Researcher: The target is a cupin type-2 domain-containing protein from Bacillota: MSKSKIEERLFKISELACFDPNEGKKSFFYETDKTAGALWCLEPGQSVFKHSHTTSDDLWICVQGTGTFYPGHDEEVEITKGDLIISRPGEQHGMKNTGDERFVFVGVAGPHPMDLIVHD

The starting nanobody, numbered sequentially rather than by an antibody scheme, is: QVQLVESGGGLVQPGGSLRLSCAASGRGISLYEMNWVRQPPGKGLEWVSGISPGGTLPTYADSVEGRFTIIRDNDKKMVYLQMTSLKTEDTAVYYCARTLGGGNYFDYEGQGTQVTVSS

Predicted complex (target, then binder):
């Protein structure tokens, strides 16, 4: 049996968090042939444009701050720490940090292929 | 919005190696599956290789598997194609492209980079 190293399995959000002054930053912490996980880090005003996947589920977990989620149909929903969002195949999902503090959420998605359809 | 600039092409002999680079600018490049596509002289585009958004799941056309390696660096917004054991059939203009349209389209916006493999 091959032993997995704990440093390949244990991740600290404080160490993963990485912000880009020009755009929302997605930082992967794992990716397998079944699922992938990443941290999204948004300064105030930054966003993840609205998109969907044809085959994948996309789970978003807010871990810091407050922002606005865009599920489609011209809807806007306030999302804050502790909120969970599931976006199933074909369901639109976008996010904007509409607050004045940093906004951080975890995204876990799968299965592959993780295509991307952009929505206005 | 997003701009893709390819480089690293050139003239090489069969059996040689080249590394192509794709510099991306614009927002959200890490959201996309990225690809290399090529256009051989007098022919249409053919897909060469793709890489998952996280950079760990490469795929290859049968004709290049075992010879080419795709790599991406999301922090630097770069995609690379390491080519080895080059053949004259690899002669083409190579383009870096995003996967769009639910996987049905490749969006290549750069001028490409010419790879010529000849004796």
């Amino acid at each position: 049996m091959s032993k997995s190293k704990i440093e390949e399995r244990l991740f600290k959000i404080s160490e993963l968090a990485c912000f880009d002054p020009n755009e929302g930053k997605k930082s992967f912490f794992y990716e397998t042939d079944k699922t992938a996980g990443a941290l999204w880090c948004l300064e105030p005003g930054q966003s993840v444009f609205k998109h969907s996947h044809t085959t994948s589920d996309d789970l978003w977990i807010c871990v810091q701050g407050t922002g606005t989620f865009y599920p489609g149909h011209d809807e806007e929903v306030e999302i804050t720490k502790g909120d969970l969002i599931i976006s199933r195949p074909g369901e639109q999902h976008g996010m904007k940090n509409t607050g004045d503090e940093r906004f951080v959420f975890v995204g876990v998605a799968g299965p592959h292929p993780m295509d991307l359809i952009v929505h206005d | 919005q997003v701009q893709l600039v390819e480089s690293g092409g050139g003239l090489v002999q069969p059996g040689g190696s080249l590394r192509l680079s794709c510099a991306a600018s614009g927002r959200g490049i890490s959201l996309y599956e990225m690809n290399w596509v090529r256009q051989p002289p007098g022919k249409g585009l053919e897909w060469v290789s793709g890489i998952s958004p996280g950079g760990t799941l490469p795929t290859y056309a049968d004709s290049v598997e075992g010879r080419f390696t795709i790599i991406r660096d999301n922090d630097k917004k770069m995609v690379y194609l390491q080519m080895t054991s080059l053949k004259t059939e690899d002669t083409a203009v190579y383009y870096c492209a995003r996967t769009l349209g639910g996987g049905n389209y490749f969006d290549y916006e750069g001028q490409g980079t010419q790879v010529t493999v000849s004796s």

Modeller: Every structure and binding effect we discuss is a computed prediction, not a measurement.

Researcher: Binder Ser30 grazes target Lys26 and Phe28, and Gly54's backbone hydrogen-bonds to target Glu31. Does Ser30→Tyr/Gly54→Met push predicted affinity up or down?

Modeller: Down, so the starting design remains the baseline. No reliable pose emerges. The larger side chains may crowd the interface, but their effects can't be separated.

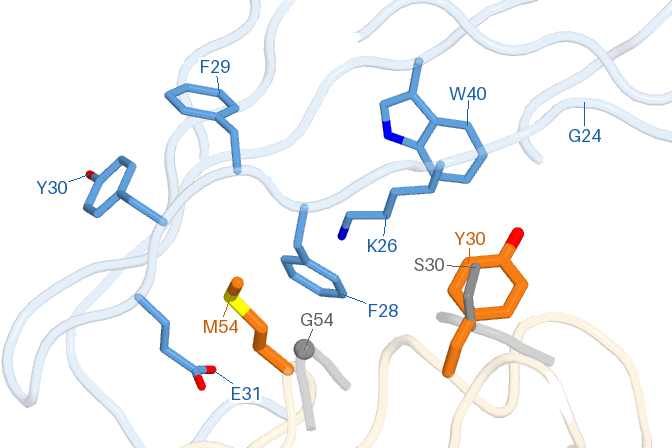
Ser30→Tyr/Gly54→Met, with old side chains gray, new ones orange, and target residues, including Lys26, Phe28 and Glu31, blue. Here and below, any dashes link polar atoms that lie close in one sampled model; the description keeps to bonds found in a majority of the models.

Researcher: Binder Leu31 rests against target Lys26, Trp40, Phe49 and Leu116. Does Leu31→Asp enhance modelled binding?

Modeller: No, it reduces it, and the binder's placement becomes uncertain. Burying a carboxylate among mostly hydrophobic residues is probably costly.

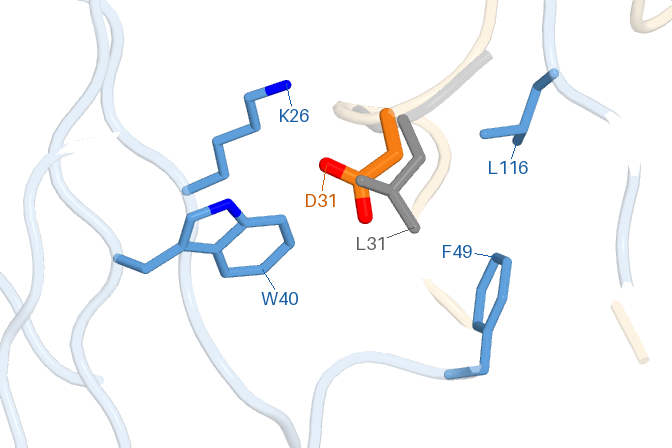
Leu31→Asp overlaid on the earlier pose, with target Lys26, Trp40, Phe49 and Leu116.

Researcher: Gly54→Ile/Gly103→Arg replaces the glycine bonded to target Glu31 and one that brushes target Asp115. Is this variant predicted to bind more strongly or weakly than the baseline?

Modeller: More weakly. With no dependable pose, contacts can't tell us which substitution is responsible.

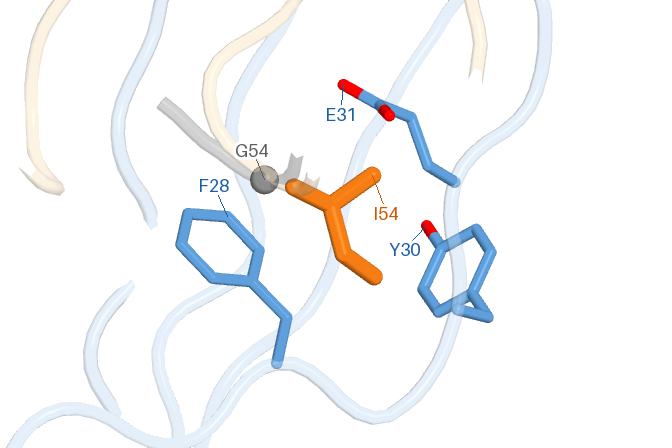
Gly54→Ile beside target Phe28, Tyr30 and Glu31.

Researcher: Binder Tyr32 lies against target Phe49 and Leu116. Does Tyr32→Trp/Gly54→Arg, which also changes that glycine at target Glu31, bring stronger predicted binding?

Modeller: No, it weakens, again without a convincing pose. Gly54 is the common suspect, although each replacement has come with another substitution.

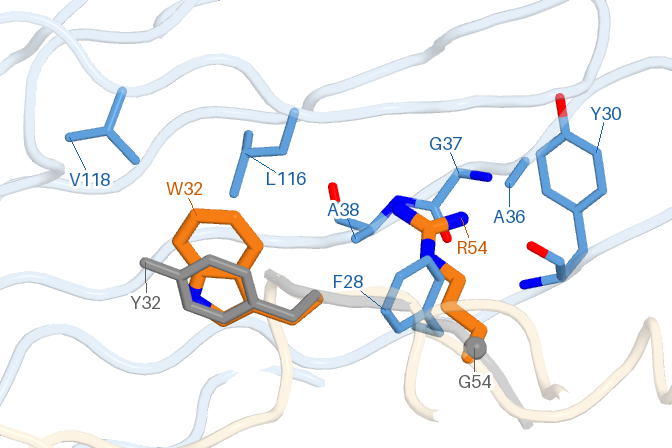
Tyr32→Trp/Gly54→Arg overlaid on the earlier pose, near target Phe28, Tyr30, Leu116 and Val118.

Researcher: Binder Gly28's backbone bonds to target Glu23. Which way does Gly28→Glu/Tyr32→His, also replacing the tyrosine on target Phe49 and Leu116, move computed affinity?

Modeller: Far down, and the pose is unresolved. Glutamate might repel target Glu23, and histidine may suit the hydrophobic surface less than tyrosine does.

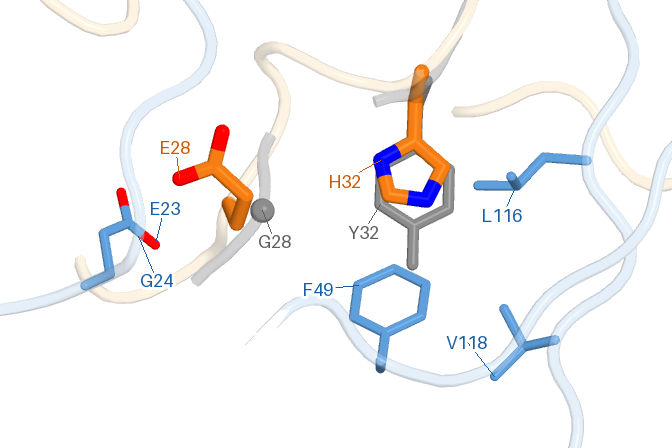
Gly28→Glu/Tyr32→His overlaid on the earlier pose, with target Glu23, Phe49 and Leu116.

Researcher: Binder Gly55's backbone bonds to target Glu31, while Gly101 skims target Leu116. Does Gly55→Ser/Gly101→Arg enhance predicted binding?

Modeller: No, it is essentially unaltered, so the baseline stays. Ser55 keeps the bond, and Arg101 only grazes target Thr54 and Asp115. Binder Arg27 gains packing against target Phe49, while Gly28 loses its bond to target Glu23.

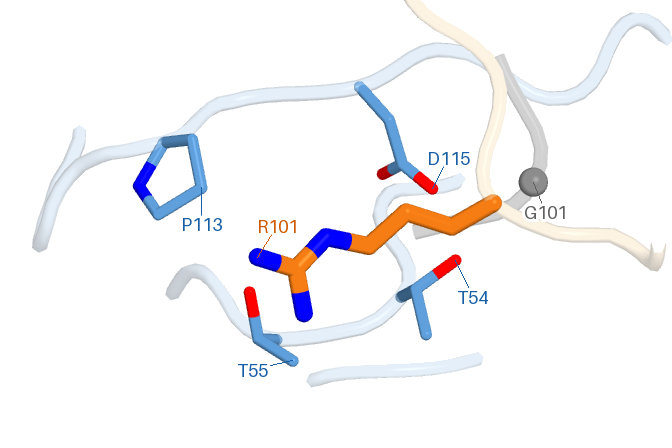
Gly101→Arg near target Thr54 and Asp115, with the old binder overlaid on the new pose.

Researcher: Binder Leu31 occupies the target's Trp40 and Phe49 patch, and Thr56 bonds to target Glu31 through backbone and side chain. Is Leu31→Met/Thr56→Ser expected to be a stronger or weaker binder?

Modeller: Much stronger in the prediction, and it becomes the baseline. Met31 keeps target Trp40, Phe49 and Leu116, trading Lys26 for Val48 and His51. Ser56 keeps both bonds and adds one to target Glu31's backbone. Flexible methionine may fill the pocket better, though either substitution could contribute.

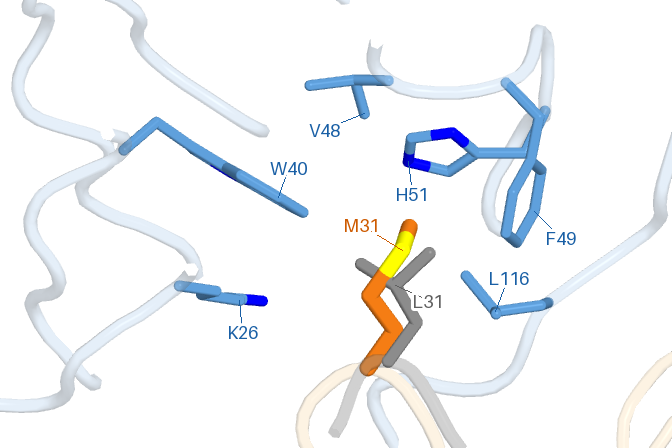
Leu31→Met among target Lys26, Trp40, Val48, Phe49, His51 and Leu116.

Researcher: Binder Gly102's backbone bonds to target Asp115, which Gly103 lightly touches. Does Gly102→Pro/Gly103→Asp bring stronger modelled binding?

Modeller: No, it roughly matches the baseline and isn't kept. Pro102 loses the bond and skims target Thr54, Asp115 and Ile117, while Asp103 has no lasting contact. That bond may be dispensable, or offset by binder Leu57 meeting target Thr32.

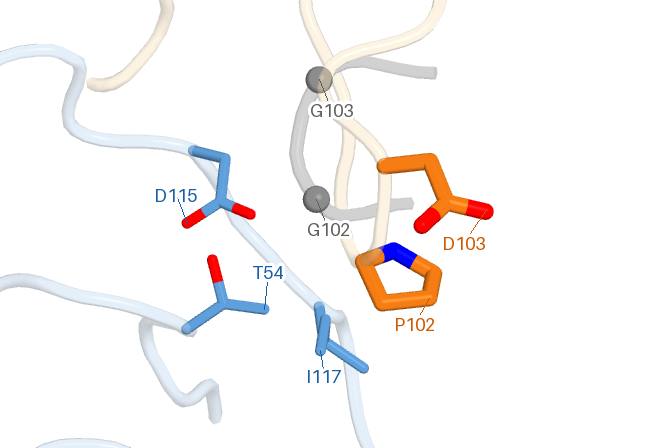
Gly102→Pro/Gly103→Asp with target Thr54, Asp115 and Ile117.

Researcher: Binder Pro53 sits on target Phe28, and Gly101 shares a backbone hydrogen bond with target Leu116. Does Pro53→Glu/Gly101→Tyr push predicted affinity up or down?

Modeller: Neither, it seems, so the baseline stands. Glu53 still lies on target Phe28, while Tyr101 merely brushes target Leu116. Neither the proline ring nor that bond appears essential.

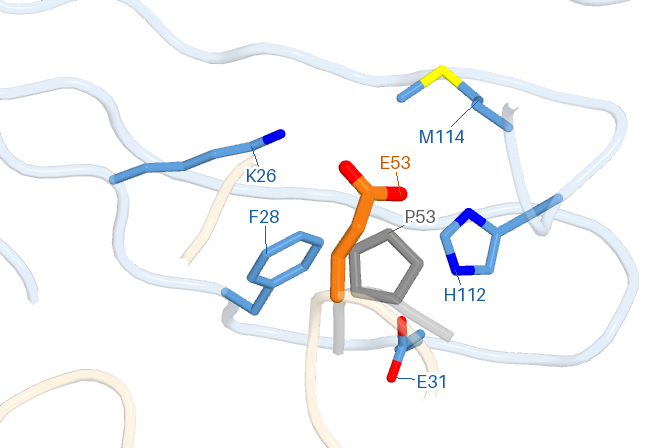
Pro53→Glu near target Phe28, His112 and Met114.

Researcher: Binder Met31 nestles among target Trp40, Val48, Phe49, His51 and Leu116. Does Met31→His enhance computed binding?

Modeller: No, it reduces it sharply. His31 loses target Val48 and His51 while keeping the others. A rigid, polar ring probably fits this pocket less well than a pliable, nonpolar chain.

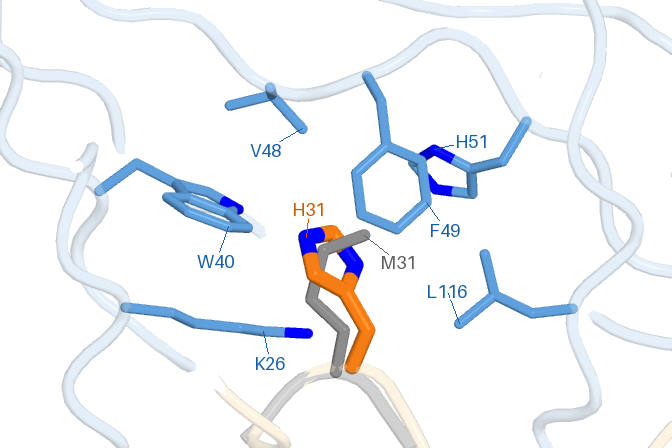
Met31→His among target Trp40, Val48, Phe49, His51 and Leu116.

Researcher: Gly55→His changes a binder residue whose backbone bonds to target Glu31. Is predicted binding stronger or weaker?

Modeller: Weaker. His55 loses the bond and hardly touches target Glu31, although binder Leu57 gains contact there. Since serine preserves the bond, bulk may be what disturbs this turn.

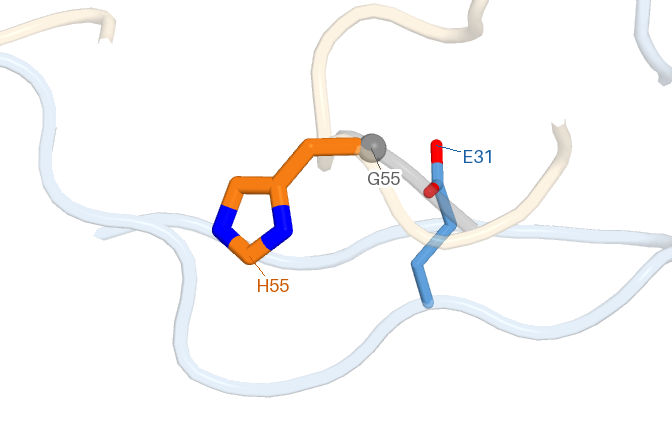
Gly55→His beside target Glu31.

Researcher: Binder Glu33 has no consistent target contact. Does Glu33→Ile bring stronger predicted binding?

Modeller: Yes, and it joins the baseline. Ile33 packs against target Pro113. Binder Pro53 picks up target His112, while binder Leu57 shifts from that histidine to target Thr32. The likely benefit is replacing a charge with a nonpolar surface suited to proline.

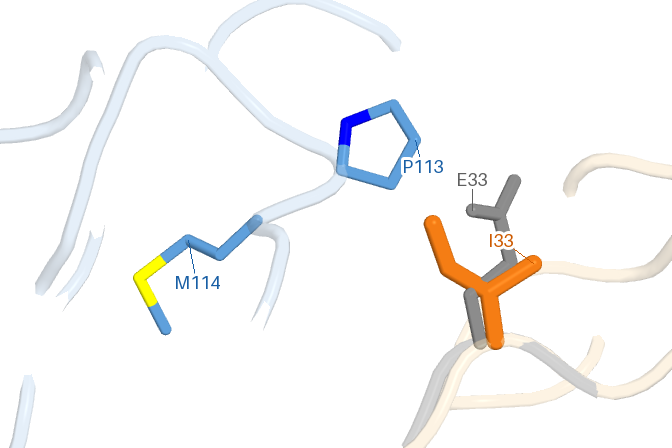
Glu33→Ile with target Pro113 and Met114.

Researcher: Binder Tyr32 now leans on target Leu116, and Gly102 grazes target Thr54, Asp115 and Ile117. Does Tyr32→Met/Gly102→Ile move modelled affinity up or down?

Modeller: Neither appreciably, so it is set aside. Met32 keeps target Leu116, and Ile102 meets target Thr54. Added packing may offset the bonds lost from binder Gly28 to target Glu23 and from Ser56 to target Glu31's backbone.

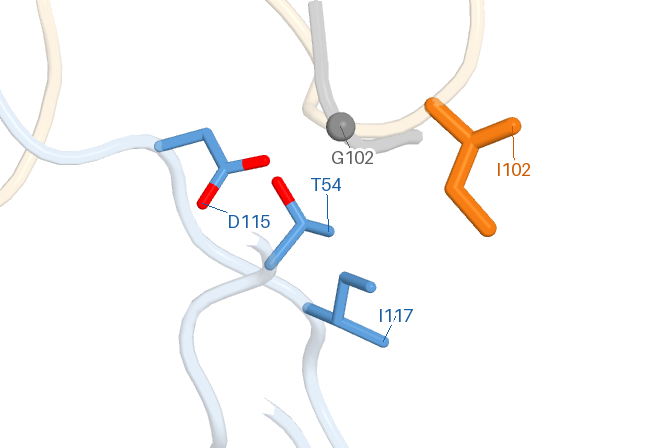
Gly102→Ile near target Thr54, Asp115 and Ile117.

Researcher: Binder Met31 contacts target Trp40, Phe49, His51 and Leu116, and Pro53 contacts target Phe28 and His112. Does Met31→His/Pro53→Ile enhance predicted binding?

Modeller: No, it greatly reduces it. His31 loses target His51, and Ile53 trades target His112 for Met114. His31 alone causes a large drop, so it probably explains much of this one.

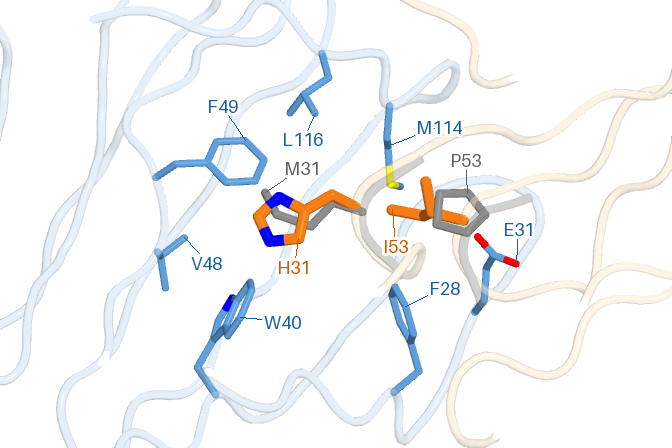
Met31→His/Pro53→Ile with target Phe28, Trp40, Phe49, Met114 and Leu116.

Researcher: Binder Ile29 has no stable target contact, and Gly103 just reaches target Asp115. Is Ile29→Phe/Gly103→Asp predicted to be a stronger or weaker binder?

Modeller: Stronger, and both substitutions carry forward. The contacts don't explain it: neither new residue steadily touches the target, binder Ser56 loses its bond to target Glu31's backbone, and binder Leu57 leaves target Asp33.

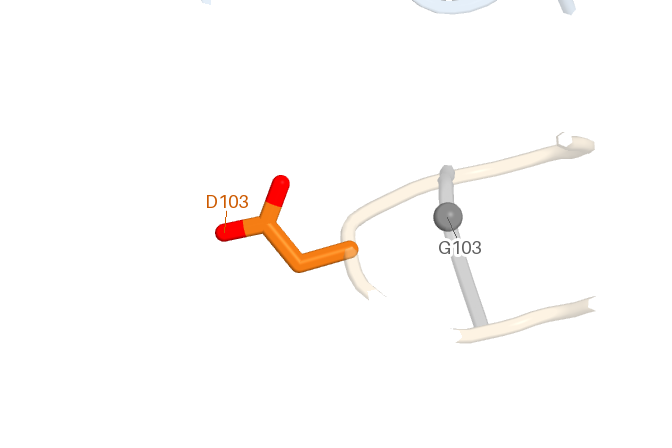
Gly103→Asp, with no target residue close enough to draw.

Researcher: Binder Arg27 lies against target Phe49 and forms a salt bridge with target Asp120, while Leu57 touches target Thr32. Does Arg27→Ser/Leu57→Phe bring stronger computed binding?

Modeller: No, it weakens. Ser27 only brushes target Glu23 and Phe49, while Phe57 covers target Glu31, Thr32 and Asp33. Losing arginine's reach and charge plausibly outweighs the added packing.

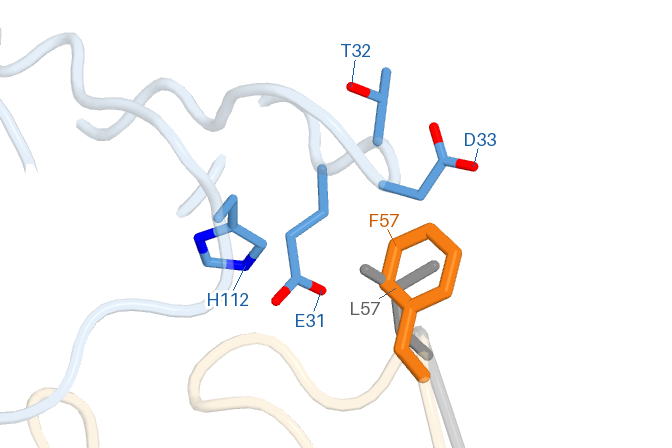
Leu57→Phe beside target Glu31, Thr32, Asp33 and His112.

Researcher: Binder Ser56 bonds to target Glu31, and Asp103 has no steady target partner. Does Ser56→Thr/Asp103→Leu push predicted affinity up or down?

Modeller: Neither, it seems, and the baseline holds. Thr56 keeps the same bonds, and Leu103 rests on target Asp115. Serine and threonine look interchangeable, hinting that Met31 drives the earlier large gain, though no variant isolates that substitution.

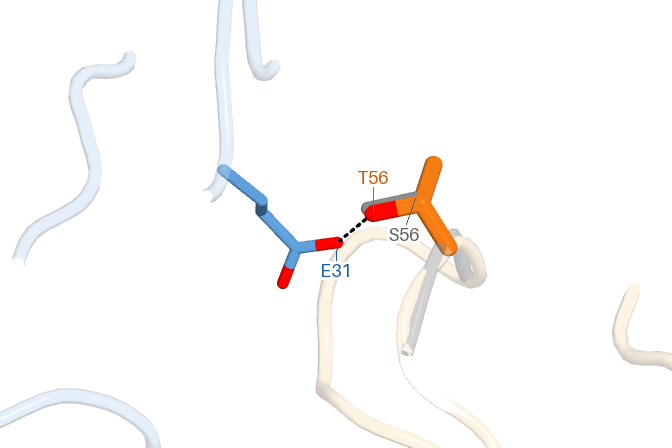
Ser56→Thr beside target Glu31.

Researcher: Binder Gly54 still bonds to target Glu31 through its backbone. Does Gly54→Val enhance modelled binding?

Modeller: No, it reduces it. Val54 presses against target Phe28 and Glu31, but binder positions 54 and 55 both lose their backbone bonds to that glutamate. The turn probably needs glycine's small size or backbone freedom, consistent with the methionine, isoleucine and arginine variants.

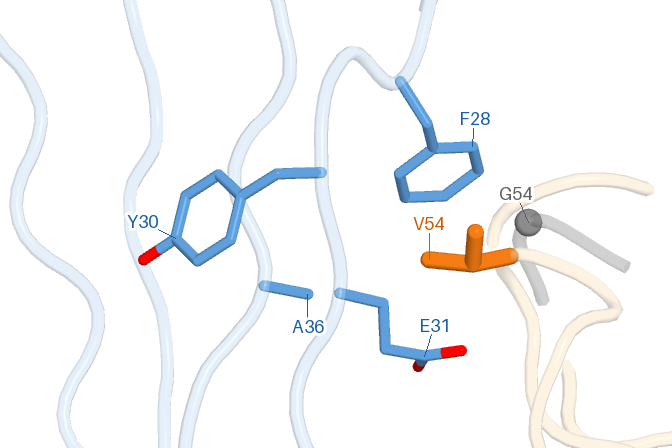
Gly54→Val with target Phe28, Tyr30, Glu31 and Ala36.

Researcher: Which design is best overall?

Modeller: The one carrying Ile29→Phe/Leu31→Met/Glu33→Ile/Thr56→Ser/Gly103→Asp. It is predicted to bind far better than the start, with a confidently modelled interface. Its sequence is: QVQLVESGGGLVQPGGSLRLSCAASGRGFSMYIMNWVRQPPGKGLEWVSGISPGGSLPTYADSVEGRFTIIRDNDKKMVYLQMTSLKTEDTAVYYCARTLGGDNYFDYEGQGTQVTVSS

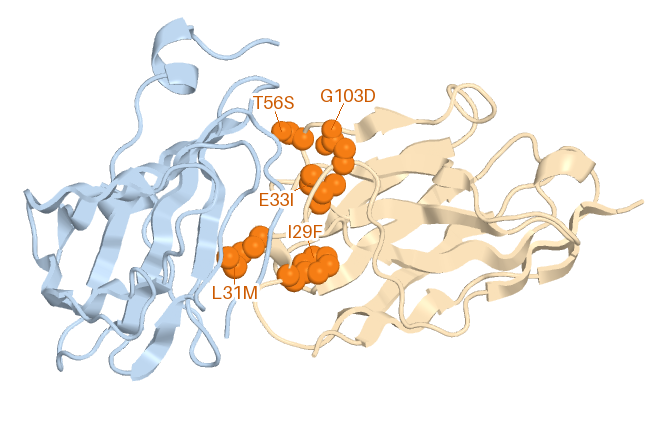
The final complex, with the target pale blue, the binder pale orange and side chains that differ from the start as orange spheres.

Researcher: What does this target want from a binder?

Modeller: The predictions favor two anchors. One is a flexible, nonpolar side chain at binder position 31, preferably methionine, against target Trp40, Phe49, His51 and Leu116. The other is a compact turn that hydrogen-bonds to target Glu31, built from binder Ser52, Gly54, a small residue at 55, and serine or threonine at 56.

Around these, they favor hydrophobic Ile33 against target Pro113, and probably Arg27 reaching target Phe49 and Asp120. Binder Asp75 and Lys77 form salt bridges with target Lys25 and Glu23 respectively, though their importance is untested. Binder Phe29 and Asp103 help as a pair for unclear reasons, and positions 101 to 103 seem fairly tolerant.

The predictions argue against aspartate or histidine at binder position 31, replacing Gly54, and bulk at 55. Extra packing there appears to be a poor trade for the backbone bonds to target Glu31.